A minibinder against an Elusimicrobiota thioredoxin

Target sequence: MDSKLTVTDASFETAFKKYEKAEMIEFFASWCQHCKQMAGLVNTLAKAYANRAAVLAVDVETSPRTARRFGVQGVPAFVFVKNGQIVKRMAGEFSEEELRRQLDALLK

Starting binder, 65 residues: MRIVDTVERDGNTYILVEDRGRYRLDIYDADGRLLLAMGDERQSDEEQERALRWMRAVMRNLRAQ

Folding the sequences together gives this model.
Amino acid sequence: MDSKLTVTDASFETAFKKYEKAEMIEFFASWCQHCKQMAGLVNTLAKAYANRAAVLAVDVETSPRTARRFGVQGVPAFVFVKNGQIVKRMAGEFSEEELRRQLDALLK
Amino acid sequence: MRIVDTVERDGNTYILVEDRGRYRLDIYDADGRLLLAMGDERQSDEEQERALRWMRAVMRNLRAQ
């Protein structure tokens, strides 16, 4: 079972509210090589934080309204949410350690 | 390598680049650091066309602001 949750424009709001206490939202595209290279580490983080923070994933091509809502202009991009509020935006390729630091900070 | 378009917005610089028939969008932050380069030689022709459509849409949206 894949522990990260891929959402669409239709399903985003329900998932966002359900997990609003703590979540990392990844924005990706199928043509994005850096996104493909990061897929394994994002899944690893989703499993490692499964009972503490949700990891959501949004394909910017199939869910353009959600991408626009979060101001996503390039992929990969990551948005961190605590209690329904965006607390951090990061664009680009990051190491697993960098993303872990942000998730740990989110849970403090 | 050829610069096709440049837009500055909110401290970031967006440079659309063409190299040997392939396109890349480079995004720099206010400190001049490369945040992201979208476009990759490993993309298939179909992937490059989809990526280029995204890149052009980004540039259009920035200019419409």
């Amino acid at each position: 079972m894949d522990s990260k949750l891929t959402v669409t424009d239709a399903s985003f709001e329900t998932a966002f509210k359900k997990y609003e206490k703590a979540e990392m939202i990844e924005f990706f595209a199928s043509w994005c090589q850096h996104c493909k290279q990061m897929a394994g580490l994002v899944n690893t983080l989703a499993k490692a934080y499964a009972n503490r923070a949700a990891v959501l994933a949004v394909d910017v091509e199939t869910s353009p309204r959600t991408a626009r809502r979060f101001g996503v202009q390039g992929v990969p991009a990551f948005v961190f949410v605590k209690n329904g509020q965006i607390v951090k935006r990061m664009a680009g390729e990051f190491s697993e350690e960098e993303l872990r630091r942000q998730l740990d900070a989110l849970l403090k | 390598m050829r610069i096709v378009d440049t837009v500055e917005r909110d401290g970031n610089t967006y440079i659309l680049v063409e190299d040997r028939g392939r396109y890349r969008l480079d995004i720099y932050d206010a400190d001049g650091r490369l945040l992201l380069a979208m476009g990759d030689e490993r993309q298939s022709d179909e992937e490059q066309e989809r990526a280029l459509r995204w890149m052009r849409a980004v540039m259009r949206n920035l200019r419409a602001q």

The site centred on the target's W31, in a loop with S30, and took in the helical residues Q33 and K36 and the loop residues V60, E61 and Q73 to V75. The binder met it with Y14 from its second strand, L36 and M38 from its fourth, D40, R42 and Q43 from a loop, and E47, R50, A51, W54 and V58 from its helix. All structures and binding outcomes here were computed, and none was measured in an experiment. Each step changed the binder and was compared with the working design, the best up to that point.

Step 1 made Y14→Q and W54→V, and predicted binding was sharply reduced. Y14 had packed against and hydrogen-bonded to the target's Q73, while W54 had lain against the target's W31 and V60 and bonded to the Q73 backbone. The variant had no reliable placement on the target. Giving up both aromatic rings probably removed too much contact surface.

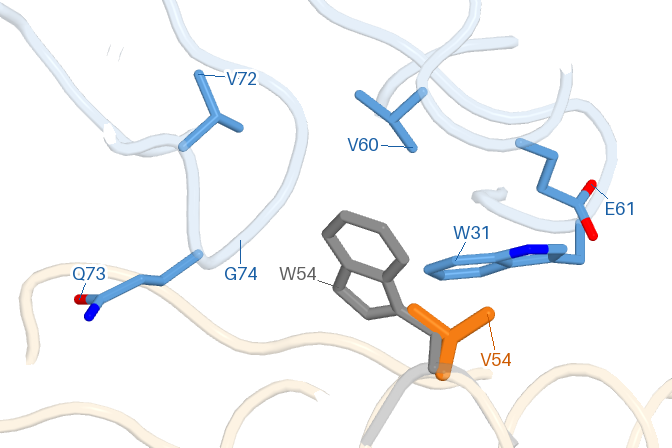
W54→V overlaid on the earlier pose near target W31, V60 and Q73, with the old side chain gray, the new one orange and target residues blue. Only one of the repeated predictions is pictured each time, with dashes for its possible hydrogen bonds; some don't hold up in repeat predictions, and the text doesn't count them.

Step 2, E47→F with R50→M, scored far below the working design. E47 had rested on the target's W31 and formed a salt bridge with its K36; R50 had a hydrogen bond to the target's S30 and a salt bridge to its E61. Neither hydrophobic replacement can pair with a charge, which may explain why no convincing complex emerged.

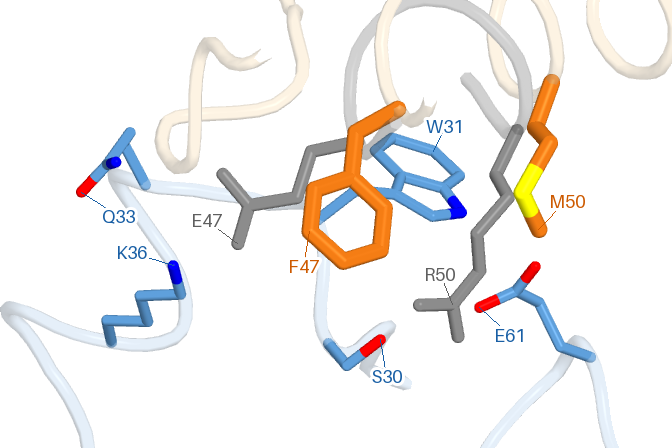
E47→F and R50→M overlaid on the earlier pose, with target S30, W31, K36 and E61.

In step 3, I27→R and R50→L were predicted to impair binding severely. I27, in the third strand, had only grazed the target's G74, and the variant's position on the target was uncertain. Leucine cannot make the polar contacts of R50, and a long charged side chain may fit poorly at 27, but the two effects could not be separated.

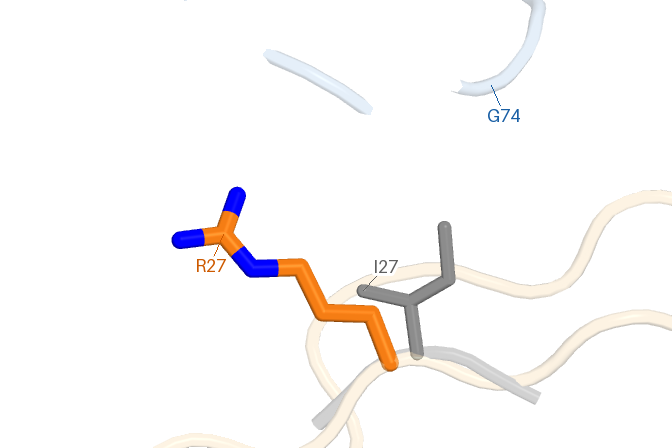
I27→R overlaid on the earlier pose beside target G74.

Step 4 combined V58→I with L62→F and scored far below the working design. Both positions lie on the helix facing the target's Q73, which V58 had packed against and L62 had just brushed. No dependable pose was found. The larger side chains may have crowded that loop, though the contacts did not establish this.

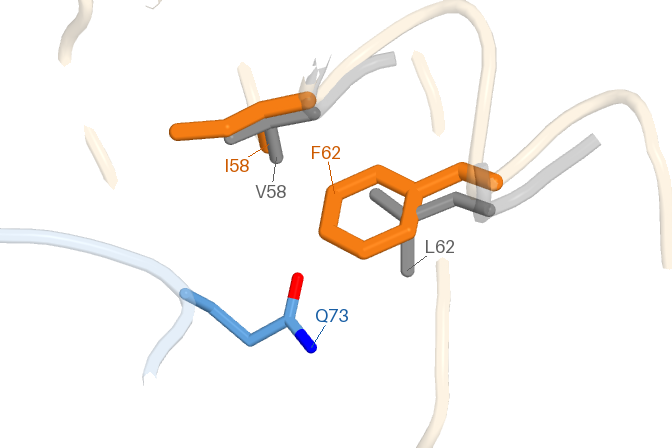
V58→I and L62→F beside target Q73.

Step 5 introduced M55→F and N61→E, and predicted binding was improved. Neither helix position had held a steady contact before. Now F55 packed on the target's W31, and the binder's E61 lay against the target's R68, an acid beside a base. M38 also reached the target's V75, and W54 gained contact with G74 while losing its bond to the Q73 backbone. Either new side chain could have supplied the benefit, and both were carried forward in the new working design.

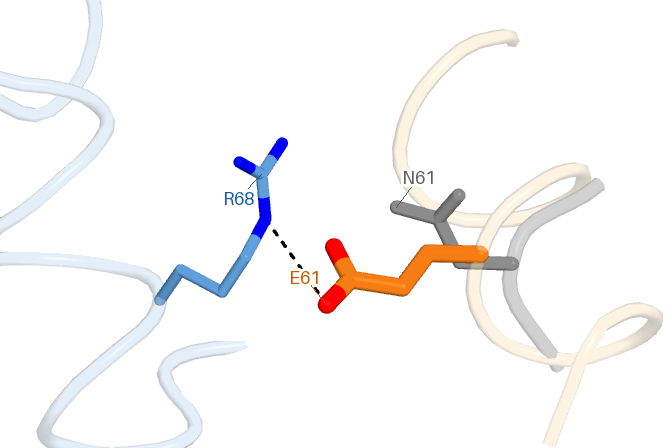
N61→E beside target R68.

Step 6 changed the binder's loop with R42→S and Q43→M, and scored above the working design. R42 had leaned on the target's Q33, whereas the small serine hydrogen-bonded to it. Q43 had bonded to the backbone of the target's W31, whereas methionine packed against that residue. More nonpolar cover for the tryptophan plausibly helped, although neither change was tested alone. This pair was kept as well.

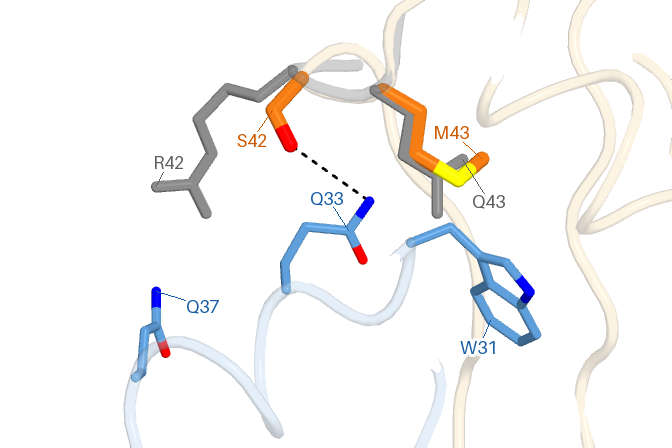
R42→S and Q43→M with target W31, Q33 and Q37.

With L35→E and R50→Y in step 7, predicted binding was greatly reduced. R50 had been bonding to the target's S30 and both packing and pairing with its E61, and tyrosine has no positive charge to offer there. L35, in the fourth strand, had no lasting target contact, so any harm from glutamate may have been indirect. The variant could not be placed reliably.

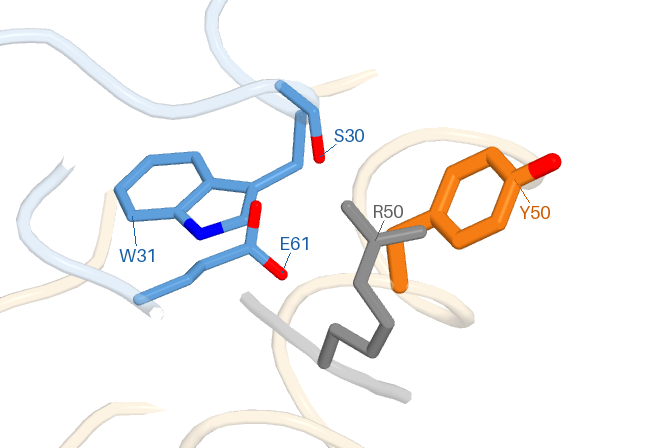
R50→Y with target S30, W31 and E61.

Step 8, E47→A with R50→E, also scored far below the working design. No trustworthy complex was obtained, but the chemistry suggests a cause. Alanine cannot form the salt bridge to the target's K36, and glutamate at 50 would face the target's E61 with a like charge.

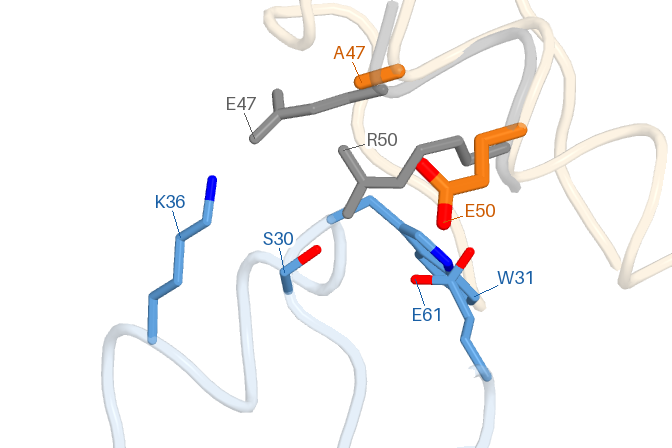
R50→E and E47→A overlaid on the earlier pose, with target S30, W31, K36 and E61.

Step 9 paired W54→F with E61→N and was predicted to impair binding. Phenylalanine touched the same target residues as tryptophan had, W31, V60 and G74, though with a smaller ring. The binder's E61 had by then formed a salt bridge with the target's R68, and asparagine made no steady contact in its place. The bond from S42 to the target's Q33 also disappeared. The lost charge pair, the smaller ring or both could account for the drop.

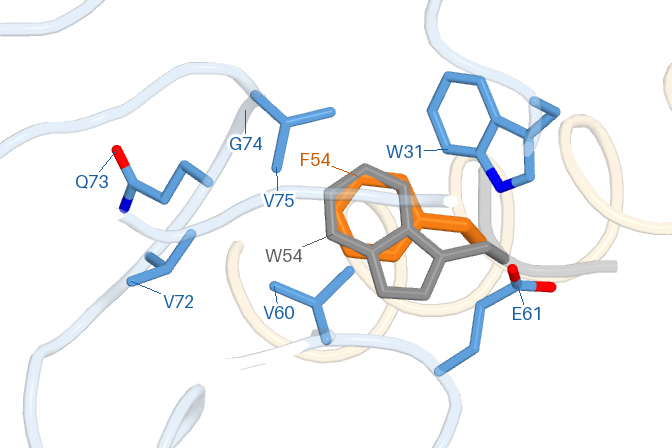
W54→F with target W31, V60 and G74.

In step 10, E47→D and R50→Q scored far below the working design. Aspartate preserved both the packing on the target's W31 and the salt bridge to its K36. Glutamine still bonded to the target's S30 but no longer engaged its E61, which W54 now touched, and S42 lost its bond to Q33. Since the contacts at 47 survived, the missing charge at 50 was the likelier cause.

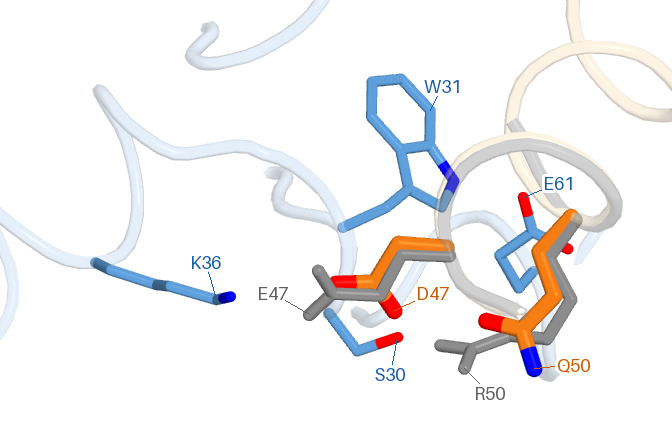
E47→D and R50→Q with target S30, W31, K36 and E61.

Step 11 tried D40→Y and R50→K, and predicted binding was reduced. In the loop, D40 had been only skimming the target's Q33, while tyrosine packed on Q33 and H34 and hydrogen-bonded to H34. Lysine stayed against the target's E61 but made neither the salt bridge nor the bond to S30, and L62 lost the contact it had developed with Q73. Positive charge alone seemed insufficient at 50, perhaps because arginine's longer, forked end can serve both partners at once.

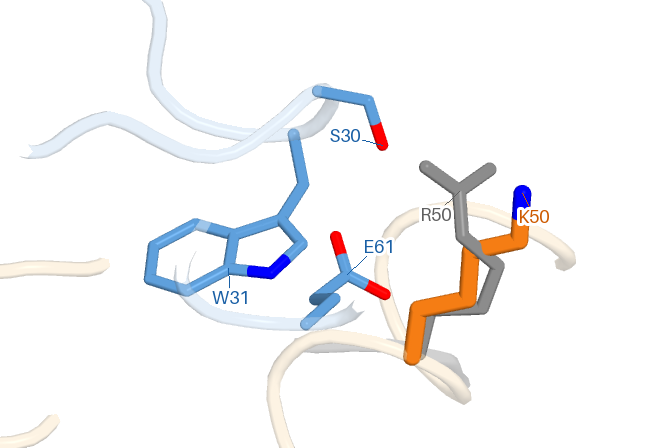
R50→K with target S30, W31 and E61.

D40→S and W54→Y, in step 12, scored below the working design. Serine stayed as marginal to the target's Q33 as aspartate had been. Tyrosine retained the target's W31 and V60, exchanged G74 for Q73 and bonded to the Q73 backbone. That added bond brought no net gain, possibly because a single ring fills the space less well than tryptophan.

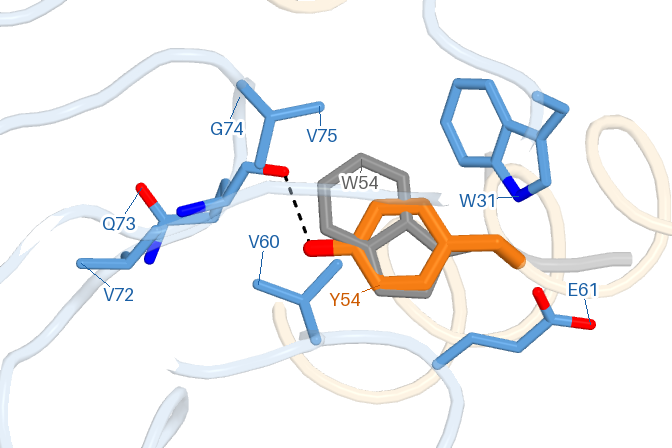
W54→Y with target W31, V60, Q73 and G74.

Step 13 made A51→G and F55→Y, which were predicted to impair binding greatly. Both helix positions had packed on the target's W31. Tyrosine still did, but glycine hardly reached it. S42 went from bonding with the target's Q33 to merely resting on it, and L62 left Q73. Glycine may have opened a gap beside W31 and loosened the helix, though the new hydroxyl at 55 could also have contributed.

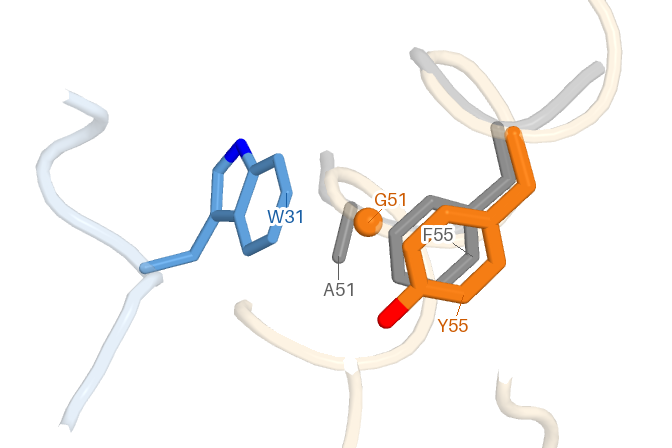
F55→Y and A51→G beside target W31.

Step 14, A51→D with L62→S, scored far below the working design. A51 had sat against the target's W31 and L62 against its Q73, and the variant found no well-defined pose. A carboxylate pressed against the tryptophan ring, near the target's acidic E61, would probably be costly, and serine offers little of leucine's packing surface.

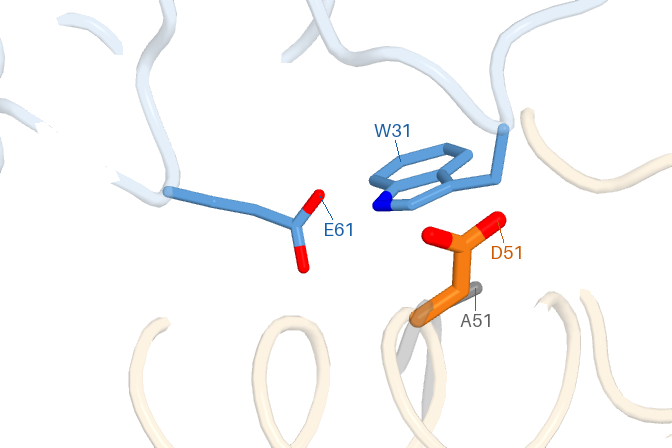
A51→D overlaid on the earlier pose, with target W31 and E61.

In step 15, W54→Y and F55→Y reduced predicted binding. Y54 again traded the target's G74 for Q73 and its backbone, and Y55 remained on W31. R50 gained contact with W31, while S42 lost its bond to Q33. The drop was milder than in step 13, which shared F55→Y, hinting that glycine did much of the damage there.

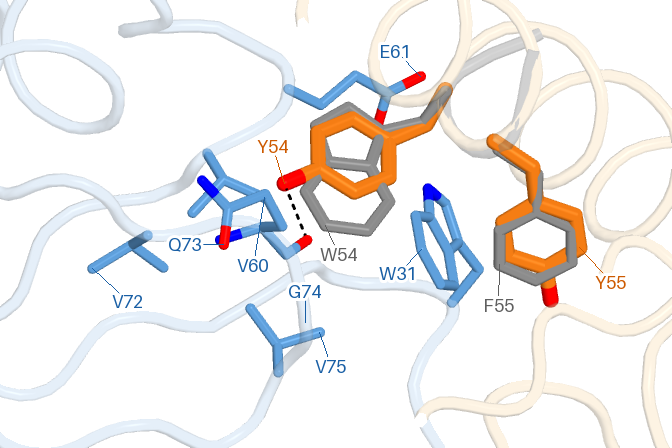
W54→Y and F55→Y with target W31, V60, Q73 and G74.

Step 16 changed the strands with Y14→F and D26→Y, and was predicted to improve binding. Phenylalanine kept the packing on the target's Q73 without the hydrogen bond, so that bond appeared dispensable. Position 26 had no steady target contact before or after, and L62 slipped off Q73. The contacts did not explain the gain. Both changes entered the working design.

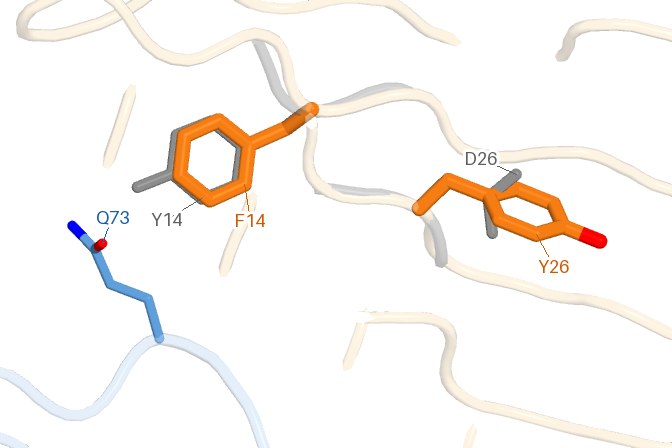
Y14→F and D26→Y with target Q73.

Step 17, R50→K with F55→M, scored far below the working design. Lysine again touched the target's E61 without the salt bridge or the bond to S30, and methionine gave up the contact F55 had with W31. Weakening the polar anchor and the aromatic packing together probably explains the size of the loss.

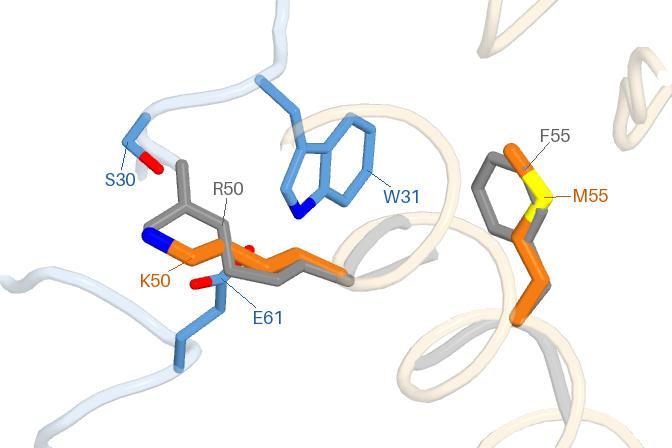
R50→K and F55→M with target S30, W31 and E61.

The best design overall came from step 16 and carried Y14→F, D26→Y, R42→S, Q43→M, M55→F and N61→E. It scored far above the starting binder, and its interface was predicted with confidence.

Final sequence: MRIVDTVERDGNTFILVEDRGRYRLYIYDADGRLLLAMGDESMSDEEQERALRWFRAVMRELRAQ

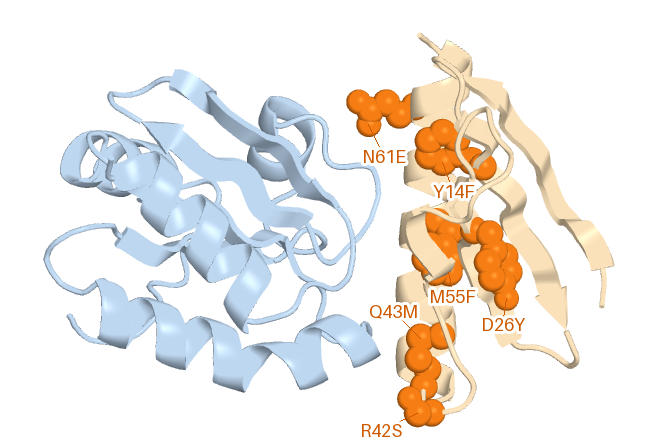
The whole final complex, with the target pale blue, the binder pale orange and the side chains that differ from the start as orange spheres.

Against this target, the predictions favored a largely nonpolar enclosure of W31, built from the binder's M38, M43, A51, W54 and F55. Tryptophan suited 54, where it also spanned the target's V60, Q73 and G74, and alanine and phenylalanine suited 51 and 55. The target's stretch from Q73 to V75 was further covered by the hydrophobic F14, L36, M38 and V58.

Around that core, the predictions favored arginine at 50 for the target's S30 and E61, an acid at 47 for its K36, and serine at 42 for its Q33. Glutamate at binder position 61 could pair with the target's R68, but that contact was not part of the final interface.

Changes came in pairs, so individual blame remains an inference. The clearest thing to avoid was replacing R50, since every variant that did so scored below the working design, even with lysine. The predictions also went against variants with a smaller residue at 54, glycine or aspartate at 51, a nonpolar residue at 47, or added bulk at 58 and 62 together.